# Editing an antibody Fv against a STAS domain protein

The starting design is an antibody Fv, with heavy and light variable domains, directed at a STAS domain-containing protein from Streptomycetaceae. All structures and binding effects described here come from computation rather than experiment.

Target sequence: MLDVAGDLVQGTGPLLHAAVTGALTTHPSPRELLMDLSELRFCDSGGLNALVRAHRHAREAGTELHLLNPTTPVAFLLHLTGMAQVLRVSPDPAAATIHGAAGAP

Starting design: VH: QVQLVQSGAEVKKPGASVKVSCKASGYTFTSYAINWVRQAPGQGLEWMGLIIPQVDFANYAQKLQGRVTMTTDTSTSTAYMELRSLRSDDTAVYYCARVDKTPFYAYWGQGTLVTVSS VL: DIQMTQSPSSLSASVGDRVTITCKASQNIYSYLGWYQQKPGKAPKRLIYSASNLDSGVPSRFSGSGSGTEFTLTISNLQPEDFATYYCQQALQGPYTFGQGTKLEIK

The two are predicted to dock like this:
Amino acid sequence: MLDVAGDLVQGTGPLLHAAVTGALTTHPSPRELLMDLSELRFCDSGGLNALVRAHRHAREAGTELHLLNPTTPVAFLLHLTGMAQVLRVSPDPAAATIHGAAGAP
Amino acid sequence: QVQLVQSGAEVKKPGASVKVSCKASGYTFTSYAINWVRQAPGQGLEWMGLIIPQVDFANYAQKLQGRVTMTTDTSTSTAYMELRSLRSDDTAVYYCARVDKTPFYAYWGQGTLVTVSS
Amino acid sequence: DIQMTQSPSSLSASVGDRVTITCKASQNIYSYLGWYQQKPGKAPKRLIYSASNLDSGVPSRFSGSGSGTEFTLTISNLQPEDFATYYCQQALQGPYTFGQGTKLEIK
């Protein structure tokens, strides 16, 4: 389980990469890598790039990434950008947006 | 208003490639993924993949891996789907689609018929 | 992947009828199910999101119900414009998969 806190942006992406690399180099590699996002306050395009890099790295190791407990703003971002269709996210990020409304630009 | 406008119909021979465009308007293009869905004549809907413009990352249906490439041009708010090594069973209407605040496709392109015949 | 199975594959009905289409998921999808209508030569149109919420502009004769693994779309007082193919789709986890469709034909 990795705890991700504060801001996930271009400047903090290398910290995530190092943590993911450390988790994936166990023997045998884990089947699933859990990332707790409950303390992640902000994520932008640099942060999404860091998550894509983590996804590719885990897939090469045969590991599934699973993102847990994103805050409402981060869950919304993961949903709208399509990251939630690529990465496993719990609880479902669309839960917050389903109650918000259909048809938004 | 959100609109997705696709390129026109195409006729191709087996072994060729096709590239379908989907021009988006009425929203911030990089904020939403573009999904591609196809439908063979008289058949159901088949998800092909998605492109995430904000990070230029595409994820494809397993059966299409190696034959499909999805790209975007953010300067023109346009998504592209290229399917290579076409076969007759690739004859279909190809749609681009986008979700809204729900995970369900609210906006669809008008569809692009691609016919693959010898 | 989560598989979606619709029944029936087709049905015939008359104007004024009440019809029911069912959709079953291969695992619990809670209420993360949408319904789409597609007419020949047209893109699908979303009717219902989150199992039971009508999309804007959809007539109240359409209704959705269910949760978990079994869902229904009901069309009351069937109108000529309702003869189309209907698809369900799960949106719990990617890839978001469709049912195989139900063709509703005029009798």
């Amino acid at each position: 389980m990795l705890d991700v806190a504060g801001d996930l942006v271009q400047g903090t992406g290398p910290l995530l990469h190092a943590a993911v690399t450390g988790a994936l180099t166990t023997h045998p590699s884990p089947r699933e890598l859990l990332m707790d996002l409950s303390e992640l306050r902000f994520c932008d395009s640099g942060g999404l790039n860091a998550l894509v890099r983590a996804h590719r790295h885990a897939r090469e190791a045969g590991t599934e990434l699973h993102l847990l407990n994103p805050t409402t703003p981060v869950a919304f971002l993961l949903h709208l950008t399509g990251m939630a269709q690529v990465l496993r996210v719990s609880p479902d990020p669309a839960a917050a947006t389903i109650h918000g409304a259909a048809g938004a630009p | 208003q959100v609109q997705l406008v696709q390129s026109g119909a195409e006729v191709k021979k087996p072994g060729a490639s096709v590239k379908v465009s989907c021009k988006a308007s009425g929203y911030t293009f990089t904020s939403y993924a573009i999904n591609w869905v196809r439908q063979a004549p008289g058949q159901g809907l088949e998800w092909m993949g998605l492109i995430i413009p904000q990070v230029d990352f595409a994820n494809y249906a397993q059966k299409l891996q190696g034959r499909v490439t999805m790209t975007t041009d953010t300067s023109t708010s346009t998504a592209y789907m290229e399917l290579r090594s076409l076969r007759s069973d690739d004859t279909a209407v190809y749609y681009c689609a986008r979700v809204d605040k729900t995970p369900f496709y609210a906006y669809w392109g008008q569809g692009t018929l691609v016919t693959v015949s010898s | 992947d989560i598989q979606m199975t619709q029944s029936p594959s087709s049905l015939s009905a008359s104007v004024g009828d009440r019809v029911t289409i069912t959709c079953k998921a291969s695992q619990n999808i809670y209420s993360y199910l949408g319904w789409y209508q597609q007419k020949p030569g047209k893109a699908p149109k979303r009717l219902i999101y989150s199992a039971s919420n009508l999309d804007s502009g959809v007539p109240s004769r359409f209704s959705g119900s269910g949760s978990g693994t079994e869902f229904t779309l009901t069309i009351s007082n069937l109108q000529p414009e309702d003869f189309a193919t209907y698809y369900c789709q799960q949106a719990l986890q990617g890839p978001y998969t469709f049912g195989q469709g139900t063709k509703l034909e005029i009798k």

Residues are numbered sequentially along each chain, not by an antibody convention. The heavy chain supplies most of the interface. Its CDR-H2 lies across the target helix running from Ser45 to Arg56 and also reaches target Thr81, Gly82, Met83, Gln85 and Val86. CDR-H1 meets target Leu80, while CDR-H3 sits between target His79 and the C-terminal tail, which ends at Pro105. Three light-chain tyrosines line the edge. Each variant is built on and compared with the best design so far, called the reference.

## Heavy Q54I and light L92S

Heavy Gln54 rests against target Ser45, and light Leu92 has no consistent contact. Replacing both is predicted to stabilize the complex, and this variant becomes the reference. Heavy Ile54 reaches target Leu48 and Thr81 as well as Ser45, while light Ser92 grazes target Asp92. Added nonpolar packing is a plausible cause, although the pair shares the credit.

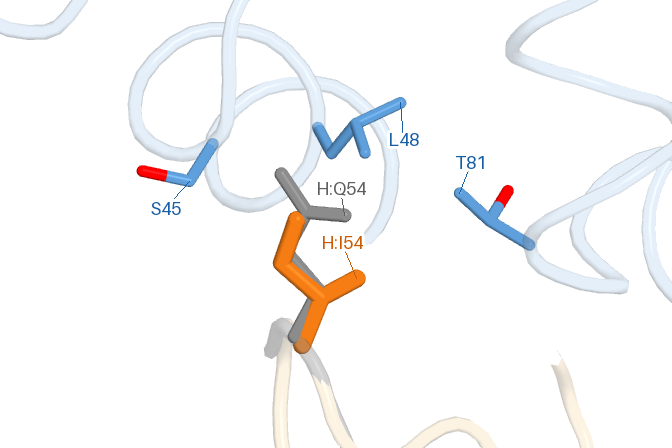
Heavy Q54I beside target Ser45, Leu48 and Thr81, with the old side chain gray, the new one orange and target residues blue, as in all close-ups. Dashes in these pictures mark polar contacts in a single prediction; only those that persist from model to model count as bonds in the text.

## Heavy K101H and light Y96N

Heavy Lys101 packs against target Phe76 and Ala104 and makes backbone hydrogen bonds to His79 and Thr97; light Tyr96 leans on target Gln85. Predicted binding is reduced. The histidine keeps those bonds but trades its packing partners for target Ile98, which light Tyr32 no longer touches. The asparagine hardly reaches target Gln85. Either shorter side chain could be responsible.

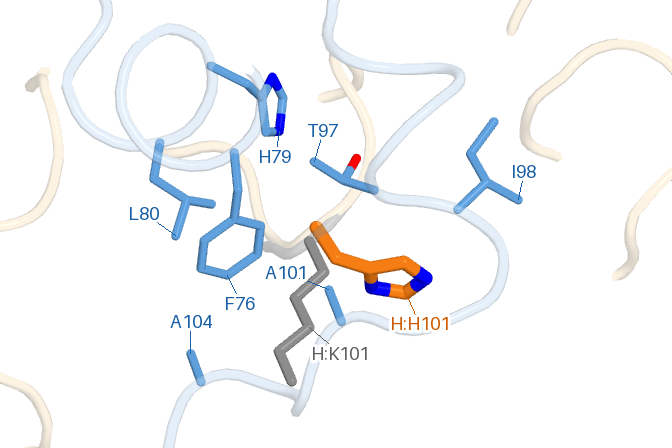
Heavy K101H near target Phe76, His79, Thr97, Ile98 and Ala104.

## Heavy V55H and heavy Y107L

Heavy Val55 sits against target Leu48, Asn49 and Val52, and heavy Tyr107 hydrogen-bonds to the backbone of target Ala104. This pair is predicted to be strongly deleterious. No reliable binding pose emerges, so any explanation is tentative: histidine may be too large and polar for the valine's site, and leucine lacks the tyrosine hydroxyl.

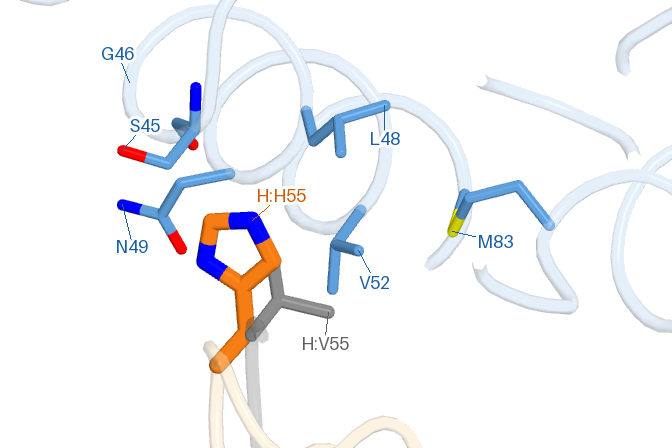
Heavy V55H near target Leu48, Asn49 and Val52.

## Heavy K101D and light S92L

Here the lysine beside target Phe76 and Ala104 becomes aspartate, and the light-chain serine that brushes target Asp92 reverts to leucine. The variant is predicted to diminish binding sharply, and its placement on the target is uncertain. A short, negative side chain may be a poor substitute for a long, positive one, but the reversion could also contribute.

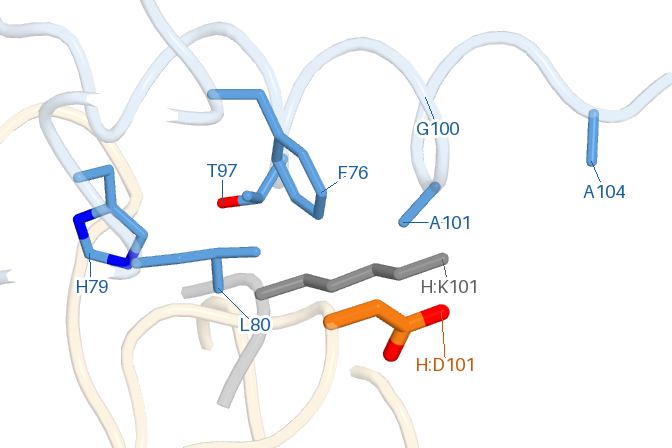
Heavy K101D near target Phe76, His79, Thr97 and Ala104.

## Heavy Y32F and light Y96K

Heavy Tyr32 contacts target Leu80 and hydrogen-bonds to the backbone of Pro105, while light Tyr96 covers target Gln85. Together the edits are predicted to destabilize the complex. Phenylalanine packs against target Leu80 and Ala104 but cannot form the hydrogen bond, and lysine still touches Gln85. Heavy Pro103 also loses target His79. The missing hydroxyl is one possible cause among these changes.

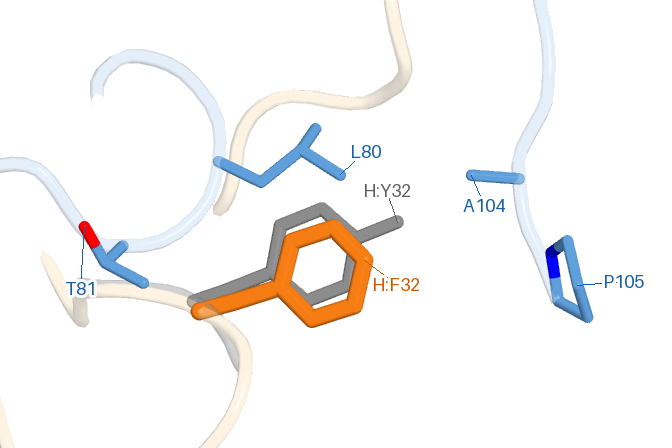
Heavy Y32F near target Leu80, Thr81, Ala104 and Pro105.

## Heavy I54N

Heavy Ile54 lies against target Ser45, Leu48 and Thr81. With asparagine in its place, predicted binding is greatly reduced. All three contacts become marginal. Since the two side chains are similar in size, this single edit suggests that the site favors a nonpolar surface over an amide, consistent with the earlier replacement of glutamine.

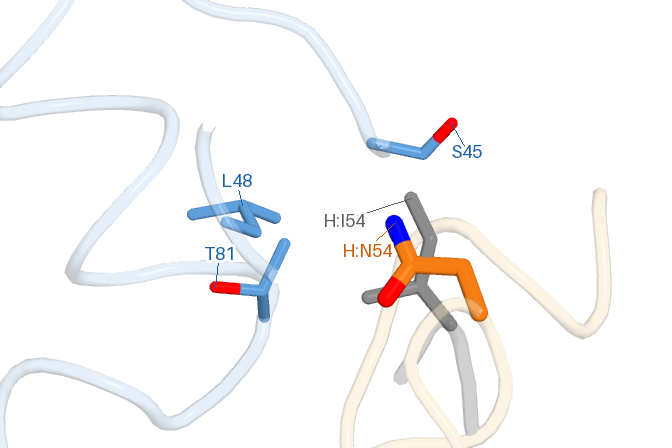
Heavy I54N beside target Ser45, Leu48 and Thr81.

## Heavy N35H

Heavy Asn35 hydrogen-bonds to target Gln85 in the starting design but only skims it in the reference. Histidine here is predicted to be deleterious. Its contact with that glutamine is equally faint, so the contacts do not explain the result.

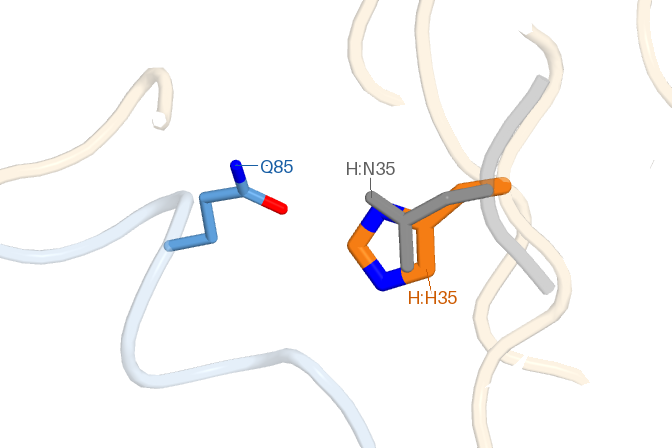
Heavy N35H beside target Gln85.

## Heavy N35Y

The same asparagine, in slight contact with target Gln85, now becomes tyrosine. This edit is predicted to diminish binding. The ring does pack against target Gln85, and heavy Asn59 gains a hydrogen bond to that residue's backbone, but heavy Lys101 and Pro103 both lose their hold on target His79. Taken with the histidine result, this suggests little room for a ring at heavy position 35.

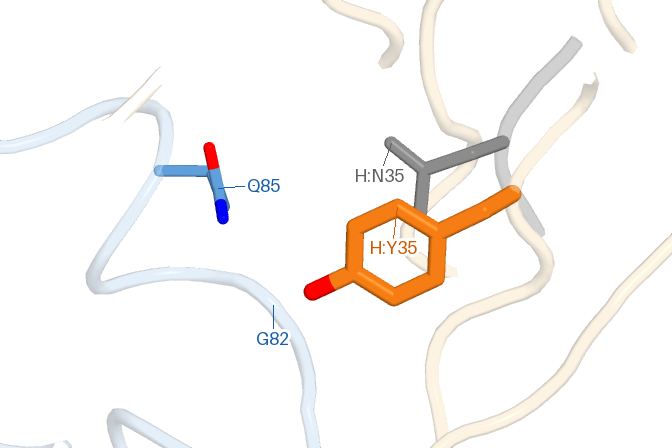
Heavy N35Y beside target Gly82 and Gln85.

## Heavy Y27W and light Y49F

Heavy Tyr27 is at the fringe of target Pro105, and light Tyr49 rests on target Ala102. The combination is predicted to be neutral, so the reference stays. Tryptophan makes no lasting contact, phenylalanine preserves the packing on target Ala102, and light Tyr32 loses target Ile98. These peripheral positions appear to tolerate an aromatic exchange.

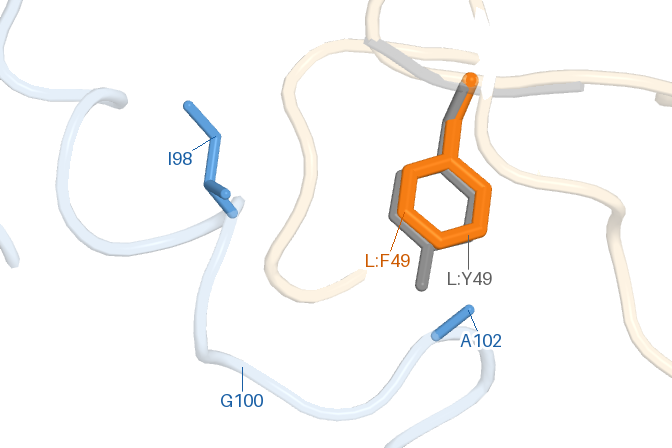
Light Y49F near target Ile98, Gly100 and Ala102.

## Heavy F57G

In the reference, heavy Phe57 spans target Val52, His55, Arg56 and Val86. Glycine is predicted to destabilize the complex severely, leaving no dependable pose. The edit removes a ring that bridges separate helical segments of the target, and it may also loosen CDR-H2.

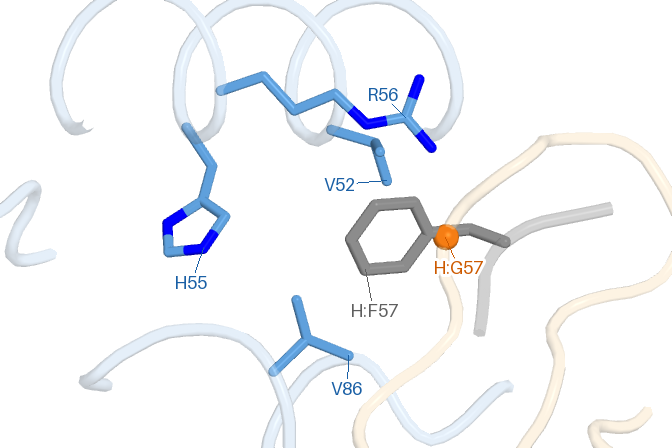
Heavy F57G near target Val52, His55, Arg56 and Val86.

## Heavy F57P

Proline next replaces the phenylalanine lying between target Val52, His55, Arg56 and Val86. Predicted binding is much reduced, and the pose is again unresolved. Because both a flexible and a rigid replacement fare poorly, loss of the broad aromatic surface is the simplest inference.

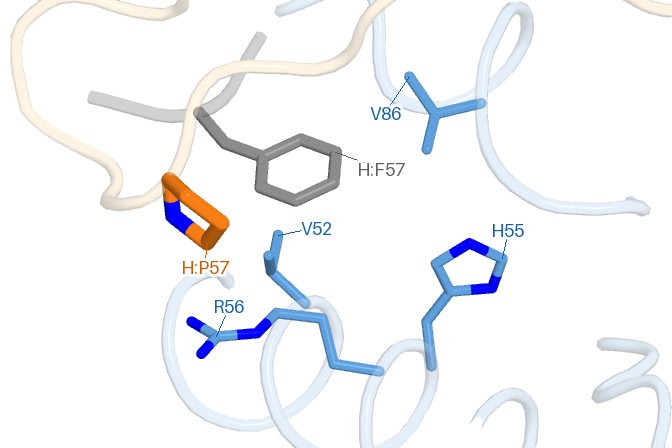
Heavy F57P near target Val52, His55, Arg56 and Val86.

## Heavy S31I and heavy V55S

Heavy Ser31 lightly touches target Leu80 and Thr81, while heavy Val55 packs against target Leu48, Asn49 and Val52. A strongly deleterious effect is predicted. The new isoleucine settles on target Leu80, but the serine retains only faint contact with Asn49 and Val52. Nearby, heavy Ile52 loses target Gly82 and heavy Ile54 loses target Leu48. Weakened CDR-H2 packing probably matters, although neither edit is tested alone.

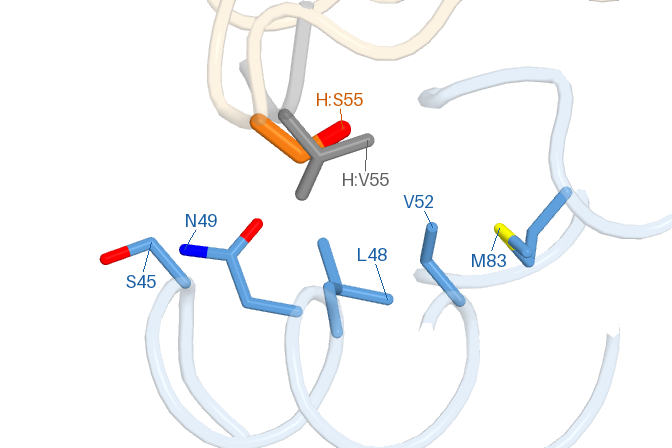
Heavy V55S near target Leu48, Asn49 and Val52.

## Heavy I52D and heavy K101H

Heavy Ile52 covers target Thr81, Gly82 and Met83, and heavy Lys101 lies along target Phe76 and Ala104. These edits are predicted to destabilize the complex markedly, and no trustworthy pose results. Burying a carboxylate against a largely nonpolar patch is likely to be costly. However, K101H also appears in an earlier unfavorable pair, so the aspartate cannot take all the blame.

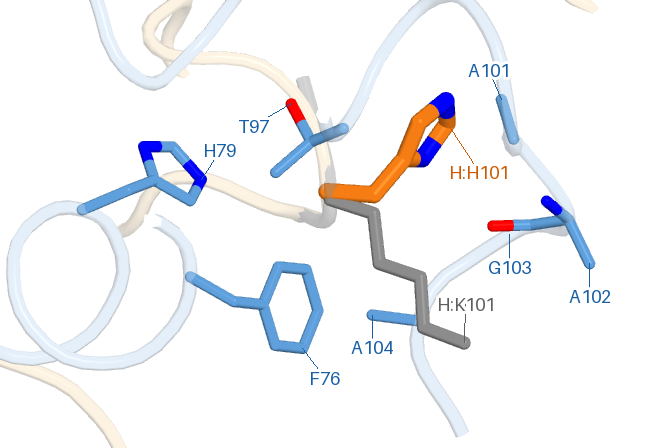
Heavy K101H near target Phe76, His79, Thr97 and Ala104.

## Heavy D100G and heavy K101R

Heavy Asp100 touches target Ala102 and hydrogen-bonds to target His79 and Gly103. Its neighbor, heavy Lys101, packs against target Phe76 and Ala104. The pair is predicted to boost binding and is carried forward as the reference.

Glycine keeps only the backbone bond to target His79. Arginine retains target Phe76 and His79 and runs along the target's tail, hydrogen-bonding to the backbone at Ala101, Gly103, Ala104 and Pro105. Heavy Thr102 now engages target Pro105 too, while light Tyr32 releases target Ile98. Arginine's reach and multiple donors suit exposed backbone carbonyls, and glycine may make room for it, but their contributions cannot be separated.

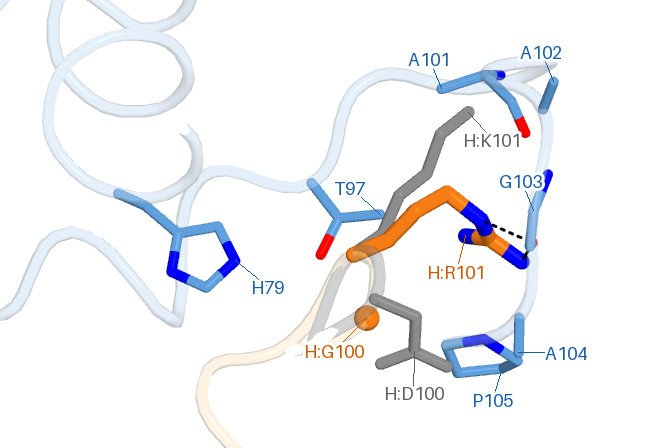
Heavy K101R and D100G near target His79, Thr97 and the tail from Ala101 to Pro105.

## Heavy P53V

Heavy Pro53 lies within CDR-H2 without any persistent target contact. With valine there, predicted binding is improved, and the edit is kept. Valine does not engage the target either, and heavy Ile54 and Val55 lose target Leu48 and Val52, respectively. The contacts do not account for the gain; a change in loop conformation is one possibility.

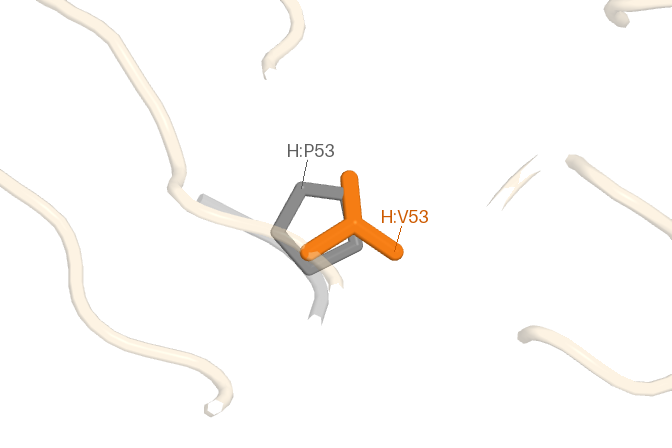
Heavy P53V, with no target residue close enough to be drawn.

## The resulting design and the target's preferences

The best design overall carries heavy P53V, Q54I, D100G and K101R, together with light L92S. Its predicted binding is greatly improved over the start, and its interface is modelled with confidence.

Final design: VH: QVQLVQSGAEVKKPGASVKVSCKASGYTFTSYAINWVRQAPGQGLEWMGLIIVIVDFANYAQKLQGRVTMTTDTSTSTAYMELRSLRSDDTAVYYCARVGRTPFYAYWGQGTLVTVSS VL: DIQMTQSPSSLSASVGDRVTITCKASQNIYSYLGWYQQKPGKAPKRLIYSASNLDSGVPSRFSGSGSGTEFTLTISNLQPEDFATYYCQQASQGPYTFGQGTKLEIK

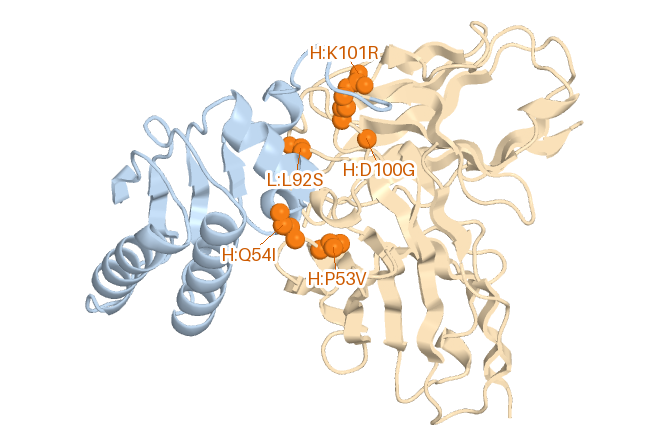
The final complex, with the target pale blue, the binder pale orange and side chains that differ from the start shown as orange spheres.

The predictions favor a nonpolar CDR-H2 face. The clearest evidence supports isoleucine at heavy 54, against target Ser45 and Thr81, and phenylalanine at heavy 57, across target Val52, His55, Arg56 and Val86. Paired edits also argue for keeping heavy Ile52 and Val55. Valine is preferred to proline at heavy 53, apparently indirectly.

In CDR-H3, the favored arrangement is glycine at heavy 100 followed by a long, positive arginine, holding target His79 and the backbone of the tail. Around target Gln85, the compact heavy Asn35 is preferred to a ring. Heavy Tyr32, heavy Tyr107 and light Tyr96 seem worth retaining, though each is changed only in combination.

The changes to avoid are polar or charged side chains at heavy 52, 54 and 55, loss of the aromatic ring at heavy 57, added bulk at heavy 35 and, less certainly, histidine or aspartate at heavy 101.